# Substitutions in a minibinder against a Vibrio DUF3718 domain-containing protein

A lone tyrosine stands among the aliphatic and charged side chains of a helical site on the target, a DUF3718 domain-containing protein from Vibrio. A 69-residue minibinder meets this site with two helices. All structures and binding outcomes here are computed, not measured.

Target sequence: MGKIIISLLFLTNLSHANEMVNEYKKLSSDFIVEYIKGSDNAKEIALKQLDVDPSDSAALLRLSISLDDKQCKNIKNYYLELGSENEIQDISRAIIQRRCHFK

Starting binder: SNDLIELIEAVIKKLYPQVEEIIKELEESDDDDDEETIEKRDRLFTLLGFIVLLQDAKRDIIEEDAADQ

Predicted complex (target, then binder):
Amino acid sequence: MGKIIISLLFLTNLSHANEMVNEYKKLSSDFIVEYIKGSDNAKEIALKQLDVDPSDSAALLRLSISLDDKQCKNIKNYYLELGSENEIQDISRAIIQRRCHFK
Amino acid sequence: SNDLIELIEAVIKKLYPQVEEIIKELEESDDDDDEETIEKRDRLFTLLGFIVLLQDAKRDIIEEDAADQ
Repeated sequence: MGKIIISLLFLTNLSHANEMVNEYKKLSSDFIVEYIKGSDNAKEIALKQLDVDPSDSAALLRLSISLDDKQCKNIKNYYLELGSENEIQDISRAIIQRRCHFK
Repeated sequence: SNDLIELIEAVIKKLYPQVEEIIKELEESDDDDDEETIEKRDRLFTLLGFIVLLQDAKRDIIEEDAADQ
């Protein structure tokens, strides 16, 4: 009985991890479509990806370019925690700084 | 600022050779369903998406700077 429960938890975790990878790829595709349309949904997709992984530099770039000023208060603390780990992060931080008038 | 535009341009310049290499590898591949080919196609679309976003960001910054004059 214990071995069966452990096996089910392991299989459930692998299936969940695979579903998260597939969902991420779909969200990344959907972002491009929504962004090209000029849809407000584009930034919501980027925010969704950052909720899962706040260190996702690709999602951060997506947010920075699709952001409108209504979201600036919501991301201020996140912006202050941003590092300088790669050029994508540096670009994204600078765009957010400009659009939200952060110091 | 010119510094941000220059950084964007530098990143785009690094991305284009990667796109060209992936396209060349995909054109030489005989098997579209192979895991490596699928991963290369996914990477290609990701890189193209970044280039579009970076070009738009550059355009927006230039227009914003001009409007602030």

On binder helix 1, L4, L7, I8 and V11 cover the patch around target I91, and K14 pairs with target E87. On helix 2, F50, L53, L54 and A57 meet a hydrophobic surface, while acidic residues pair with target K25, R98 and R99. Each round alters the best binder so far, called the reference, and is compared with it.

Round 1. For L53->T, predicted affinity is far down. The leucine rests against target F31, Y35 and I65, whereas the threonine variant has no reliable pose. A shorter, partly polar side chain may cover this hydrophobic patch too poorly in the starting design, which remains the reference.

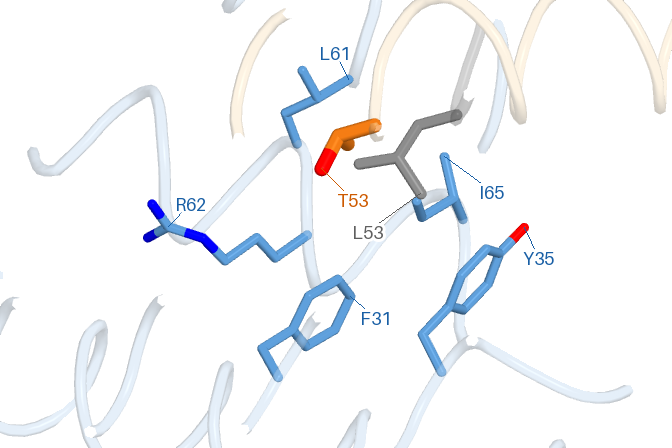
L53->T near target F31, Y35 and I65, with the old side chain gray, the new one orange and target residues blue. In every panel, a dashed line is a polar contact in that particular model; the text goes by what most predictions agree on, which may be fewer bonds.

Round 2. Against the reference, L54->V with D56->V likely loses heavily on binding. Binder V54 scarcely reaches target L61 and I91, which leucine contacts, and binder V56 stays against target Y35 without aspartate's hydrogen bond. Other contacts also rearrange, and either substitution could be responsible. Neither is kept.

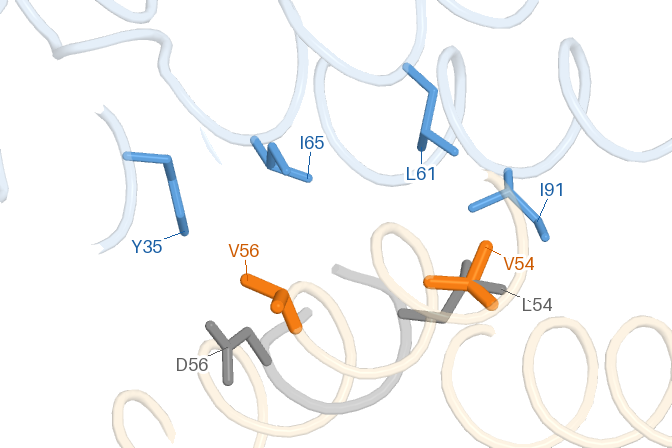
L54->V and D56->V with target Y35, L61, I65 and I91.

Round 3. If the binder carries L54->I, it is expected to bind much less strongly. Leucine's fit against target L61 and I91 gives way to an uncertain pose. Isoleucine is equally large but branches nearer the backbone, which suggests that shape matters here. Leucine stays.

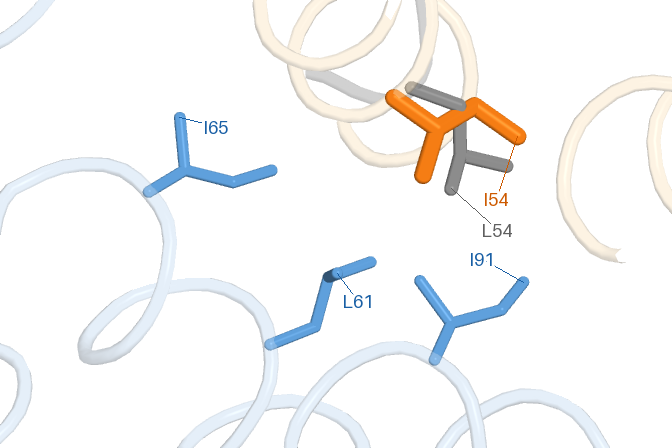
L54->I, laid onto the reference pose, with target L61, I65 and I91.

Round 4. Predicted binding with L4->V worsens sharply. Binder L4 lies against target I91 and A94, and the valine variant cannot be placed with confidence. Valine may be too short to hold this end of helix 1 on the target. The reference is unchanged.

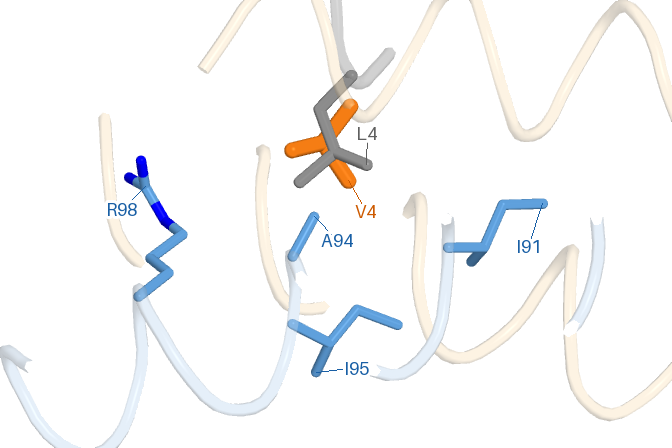
L4->V with target I91, A94, I95 and R98.

Round 5. On this prediction, D60->N would make binding little different. The salt bridge to target R99 fades to a marginal contact. Binder L53 gains target I32, while binder A57 loses target I65. The charge at this position appears dispensable, but asparagine offers no advantage and is not retained.

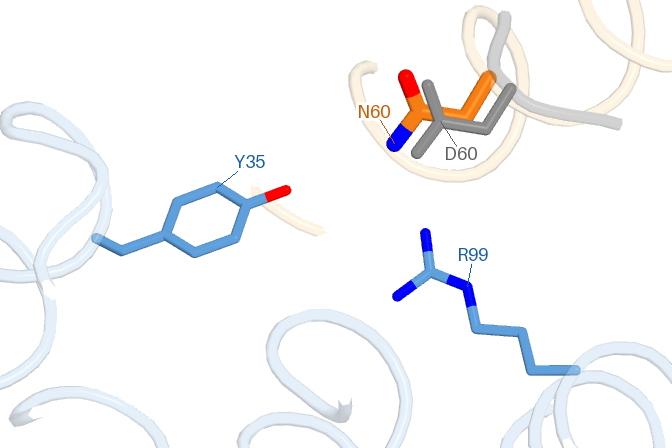
D60->N with target Y35 and R99.

Round 6. For I61->V, predicted affinity is up. Both side chains lean on target R98. Binder D42 loses its salt bridge to target K25, and binder A57 loses contact with target I65, so the contacts do not explain the gain. V61 enters the reference.

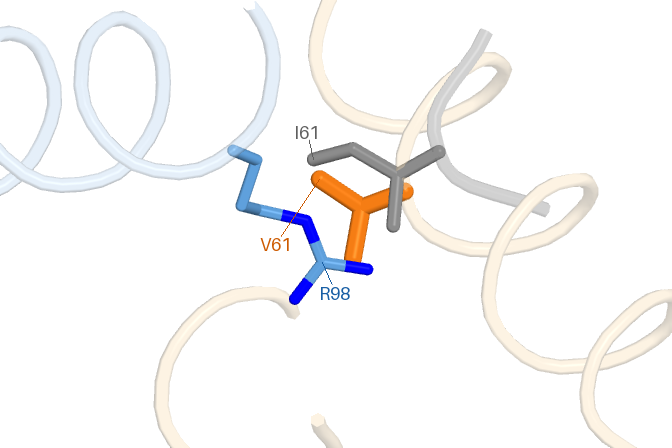
I61->V beside target R98.

Round 7. Against the new reference, L53->T likely loses on binding by a wide margin. Leucine here touches target F31, Y35, R62 and I65, and threonine again yields no dependable pose. This design also seems to rely on the larger hydrophobic side chain, which stays.

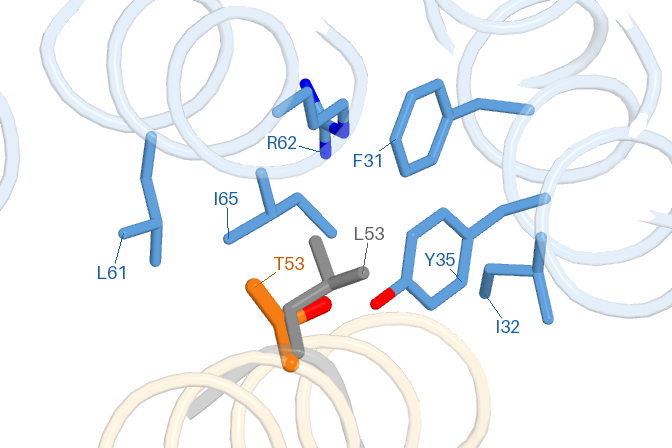
L53->T with target F31, Y35, R62 and I65.

Round 8. If the binder carries D65->E, it is expected to bind far less strongly. Aspartate and glutamate both form a salt bridge with target R98, leaving the loss unexplained by contacts. The extra methylene may give a poorer geometry. Aspartate is kept.

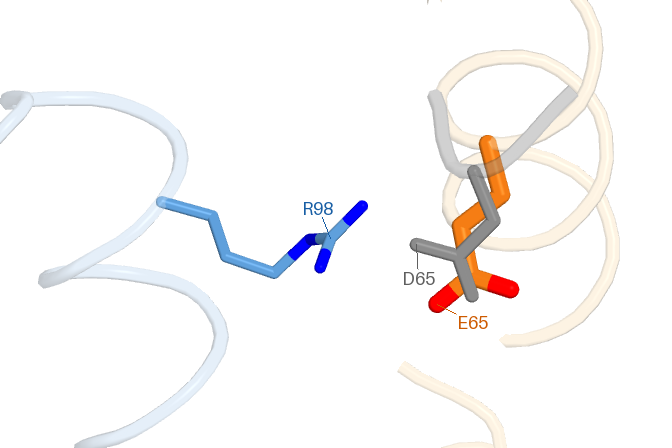
D65->E beside target R98.

Round 9. Modelled binding with G49->H worsens. Glycine only grazes target I32, whereas histidine packs against target I32 and R62 and hydrogen-bonds to the latter. The pose shifts, adding some contacts but pulling binder E39 from target K25 and binder F45 from target S29 and I32. Accommodating the ring may cost more than it returns. Glycine stays.

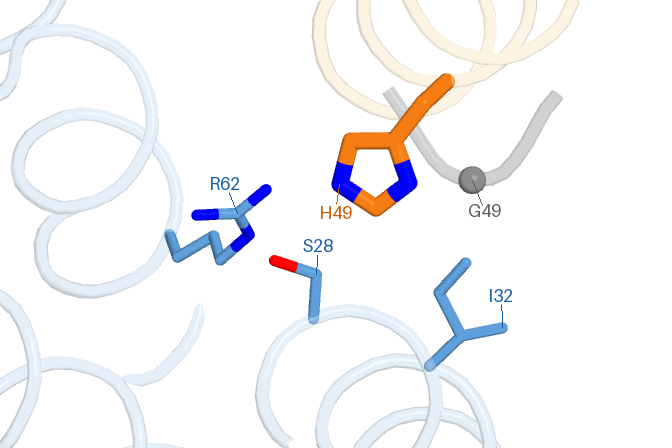
G49->H with target S28, I32 and R62.

Round 10. On this prediction, D56->A with D60->L would make binding stronger. Alanine gives up the hydrogen bond to target Y35 and contact with target I65, but still touches the tyrosine. Leucine trades the salt bridge to target R99 for packing against target I65 and R99, plausibly suiting the arginine's aliphatic stem. The pose shifts, bringing binder L53 onto target L61 and binder L54 onto target I88, and restoring binder D42's bridge to target K25, while a few other contacts lapse. Neither substitution can be credited alone, and both enter the reference.

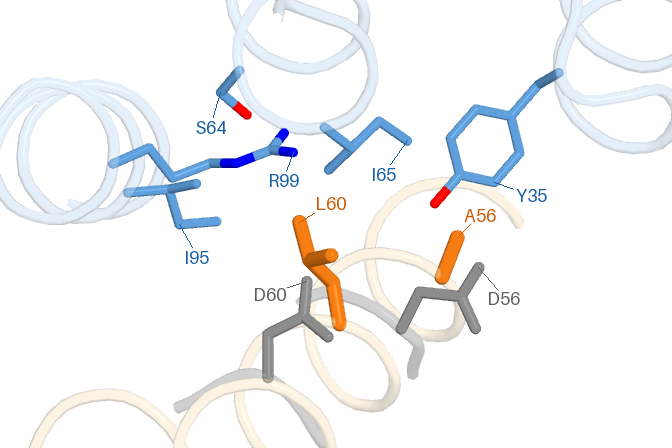
D56->A and D60->L with target Y35, I65, I95 and R99.

Round 11. For E64->D with D65->Q, predicted affinity is down. Binder E64 bridges target R98 and R99, but the shorter aspartate reaches only R98. Neutral glutamine forfeits the neighbouring bridge to that arginine. A new bridge from binder D68 to target R98 apparently fails to compensate, and the pair is dropped.

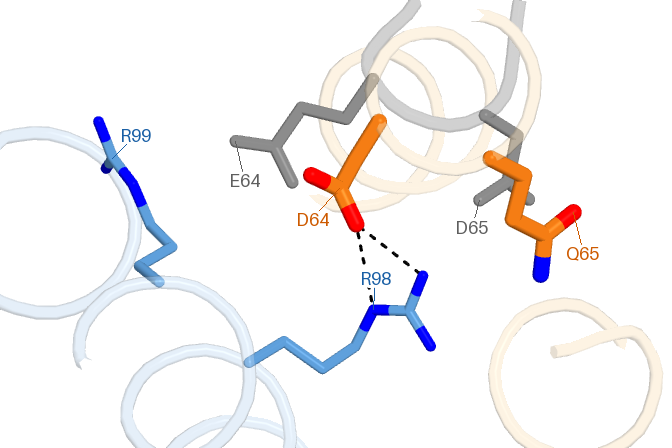
E64->D and D65->Q with target R98 and R99.

Round 12. Against the reference, L54->D likely loses a great deal of binding. Leucine sits against target L61 and I88, while the aspartate variant has no trustworthy pose. Burying a carboxylate among these hydrocarbon side chains is probably costly. The reference stands.

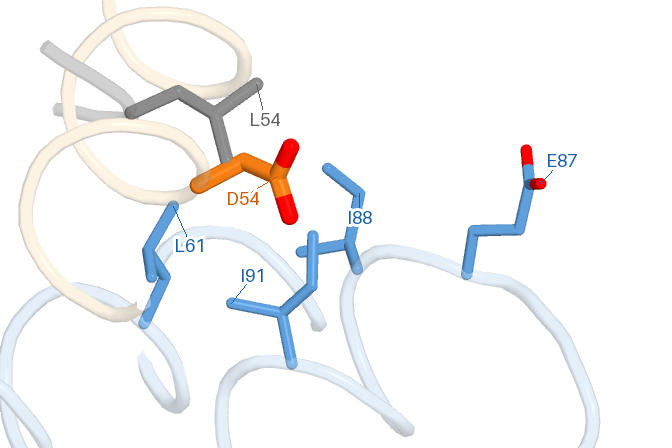
L54->D, laid onto the reference pose, with target L61, E87, I88 and I91.

Round 13. If the binder carries V11->D and F45->Q, it is expected to bind less strongly. Aspartate keeps valine's contacts with target E87 and I91 but puts a negative charge beside that glutamate. Glutamine loses phenylalanine's packing against target K25. Repulsion, lost packing or both may be responsible, and neither substitution is kept.

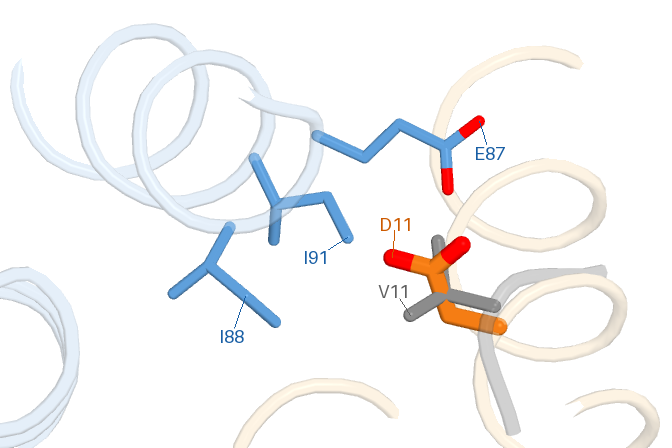
V11->D with target E87, I88 and I91.

Round 14. Predicted binding with E20->K and R59->K holds roughly level. Neither position makes lasting contact with the target before or after, which probably explains why even a charge reversal matters little. The reference is unchanged.

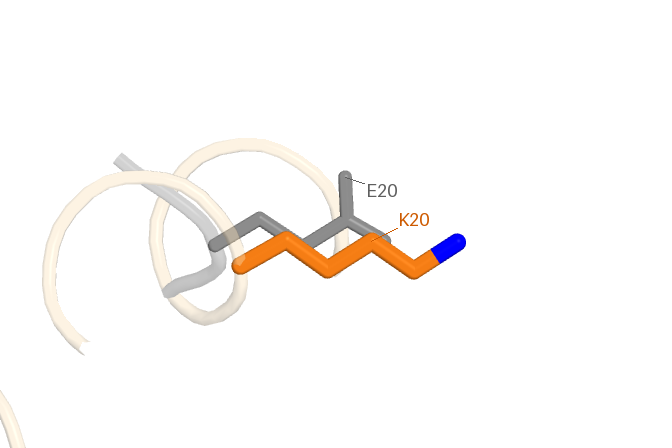
E20->K, with no target residue near enough to draw.

Round 15. On this prediction, L53->T would leave binding about the same. Leucine contacts target F31, L61 and R62, and threonine keeps only L61. Binder L7 gains target E87 and binder F50 gains target L61, while binder L54 loses target I88. The contrast with rounds 1 and 7 suggests that the interface containing binder A56 and L60 depends less on this leucine. With no gain, leucine stays.

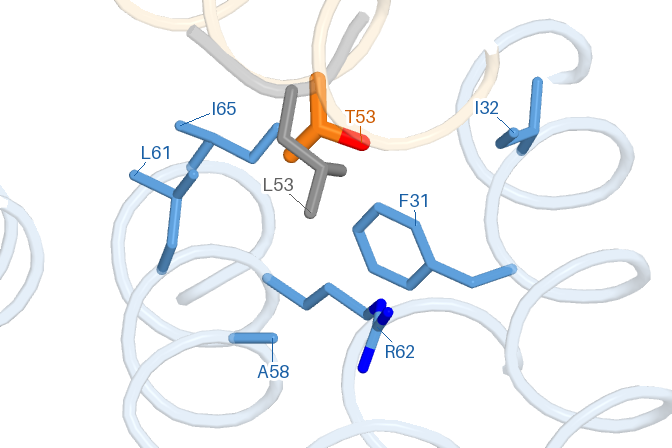
L53->T with target F31, L61, R62 and I65.

Round 16. For L60->Y, predicted affinity is down. Tyrosine keeps contact with target R99 but exchanges target I65 for I95, and binder E64 loses its bridge to target R99. The larger ring may disturb that charge pair. Leucine is retained.

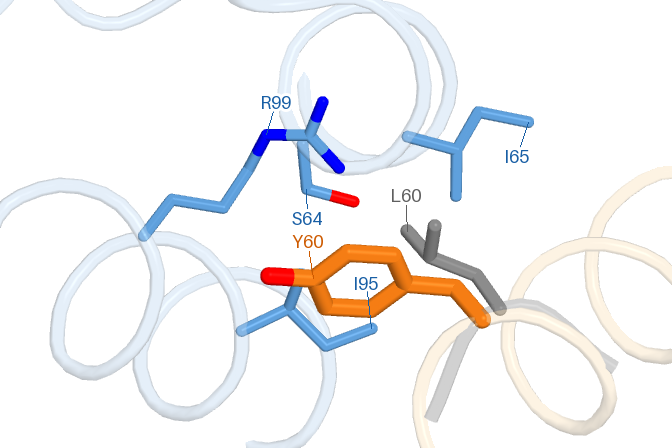
L60->Y with target S64, I65, I95 and R99.

Round 17. Against the reference, F50->L likely wins on binding. Leucine preserves packing against target A58 and I88 and gives up target S57, while binder L7 regains target E87. A smaller aliphatic side chain may settle into this spot more easily than the ring. L50 enters the reference.

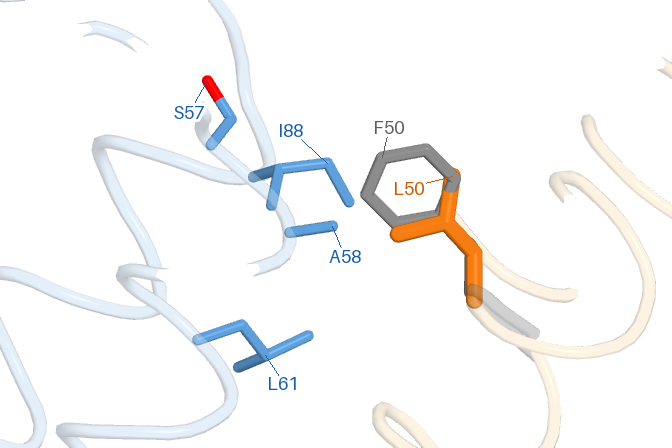
F50->L with target S57, A58, L61 and I88.

Round 18. If the binder carries F45->E and L53->F, it is expected to bind less strongly. Glutamate loses the old ring's contacts with target K25 and S28. Binder F53 keeps target F31 and L61 and exchanges target R62 for I32 and I65. Lost packing at the first position or crowding at the second could account for the result. Neither substitution is kept.

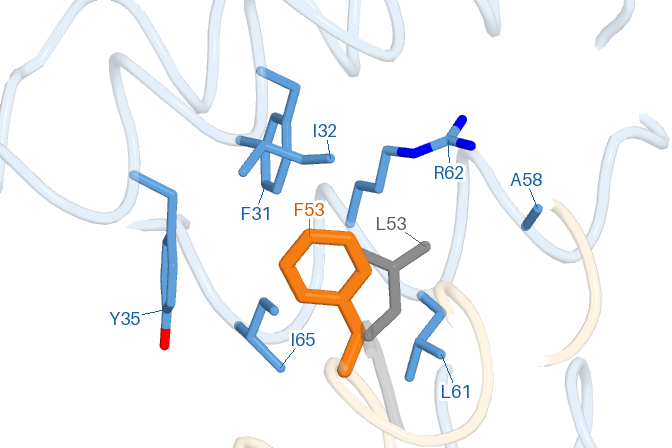
L53->F with target F31, I32, L61, R62 and I65.

The best design is the one from round 17, carrying F50->L, D56->A, D60->L and I61->V. Its interface is confidently modelled, and its predicted binding is far better than that of the start.

Final binder: SNDLIELIEAVIKKLYPQVEEIIKELEESDDDDDEETIEKRDRLFTLLGLIVLLQAAKRLVIEEDAADQ

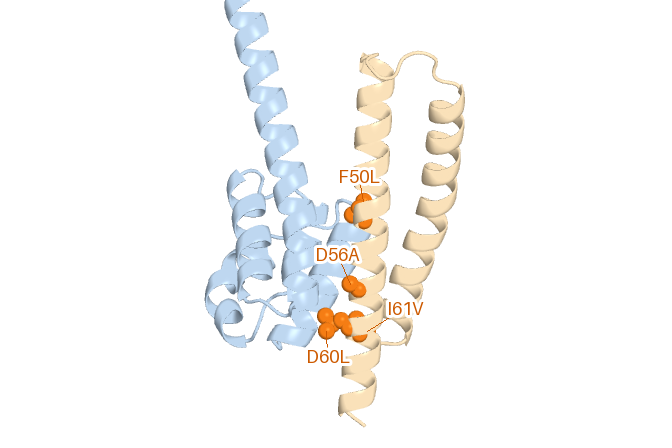
The final complex, with the target pale blue, the binder pale orange and side chains that differ from the start as orange spheres.

The predictions favor a closely fitted aliphatic core bordered by complementary charges. On binder helix 1, L4, L7, I8 and V11 cover target I91, with leucine preferred over valine at position 4. On helix 2, leucines at 50, 53 and 54 cover target F31, A58, L61 and I88. Binder position 54 appears especially strict, rejecting even isoleucine, whereas the need for leucine at 53 depends on its neighbours. The favored binder also has alanine at 56 together with leucine at 60, facing target Y35, I65 and R99, and valine at 61, which ends up against target I95.

At the borders, the predictions favor keeping binder E64 and D65 opposite target R98 and R99, where side-chain length seems to matter as well as charge. Binder K14 and D42 pair with target E87 and K25, though neither is varied. The changes to avoid in the binder are a charge at 54, histidine in place of G49, and the aromatic rings tried at 50 and 60. On the weaker evidence of paired substitutions, the predictions also disfavor an acid beside target E87 and polar replacements for binder F45.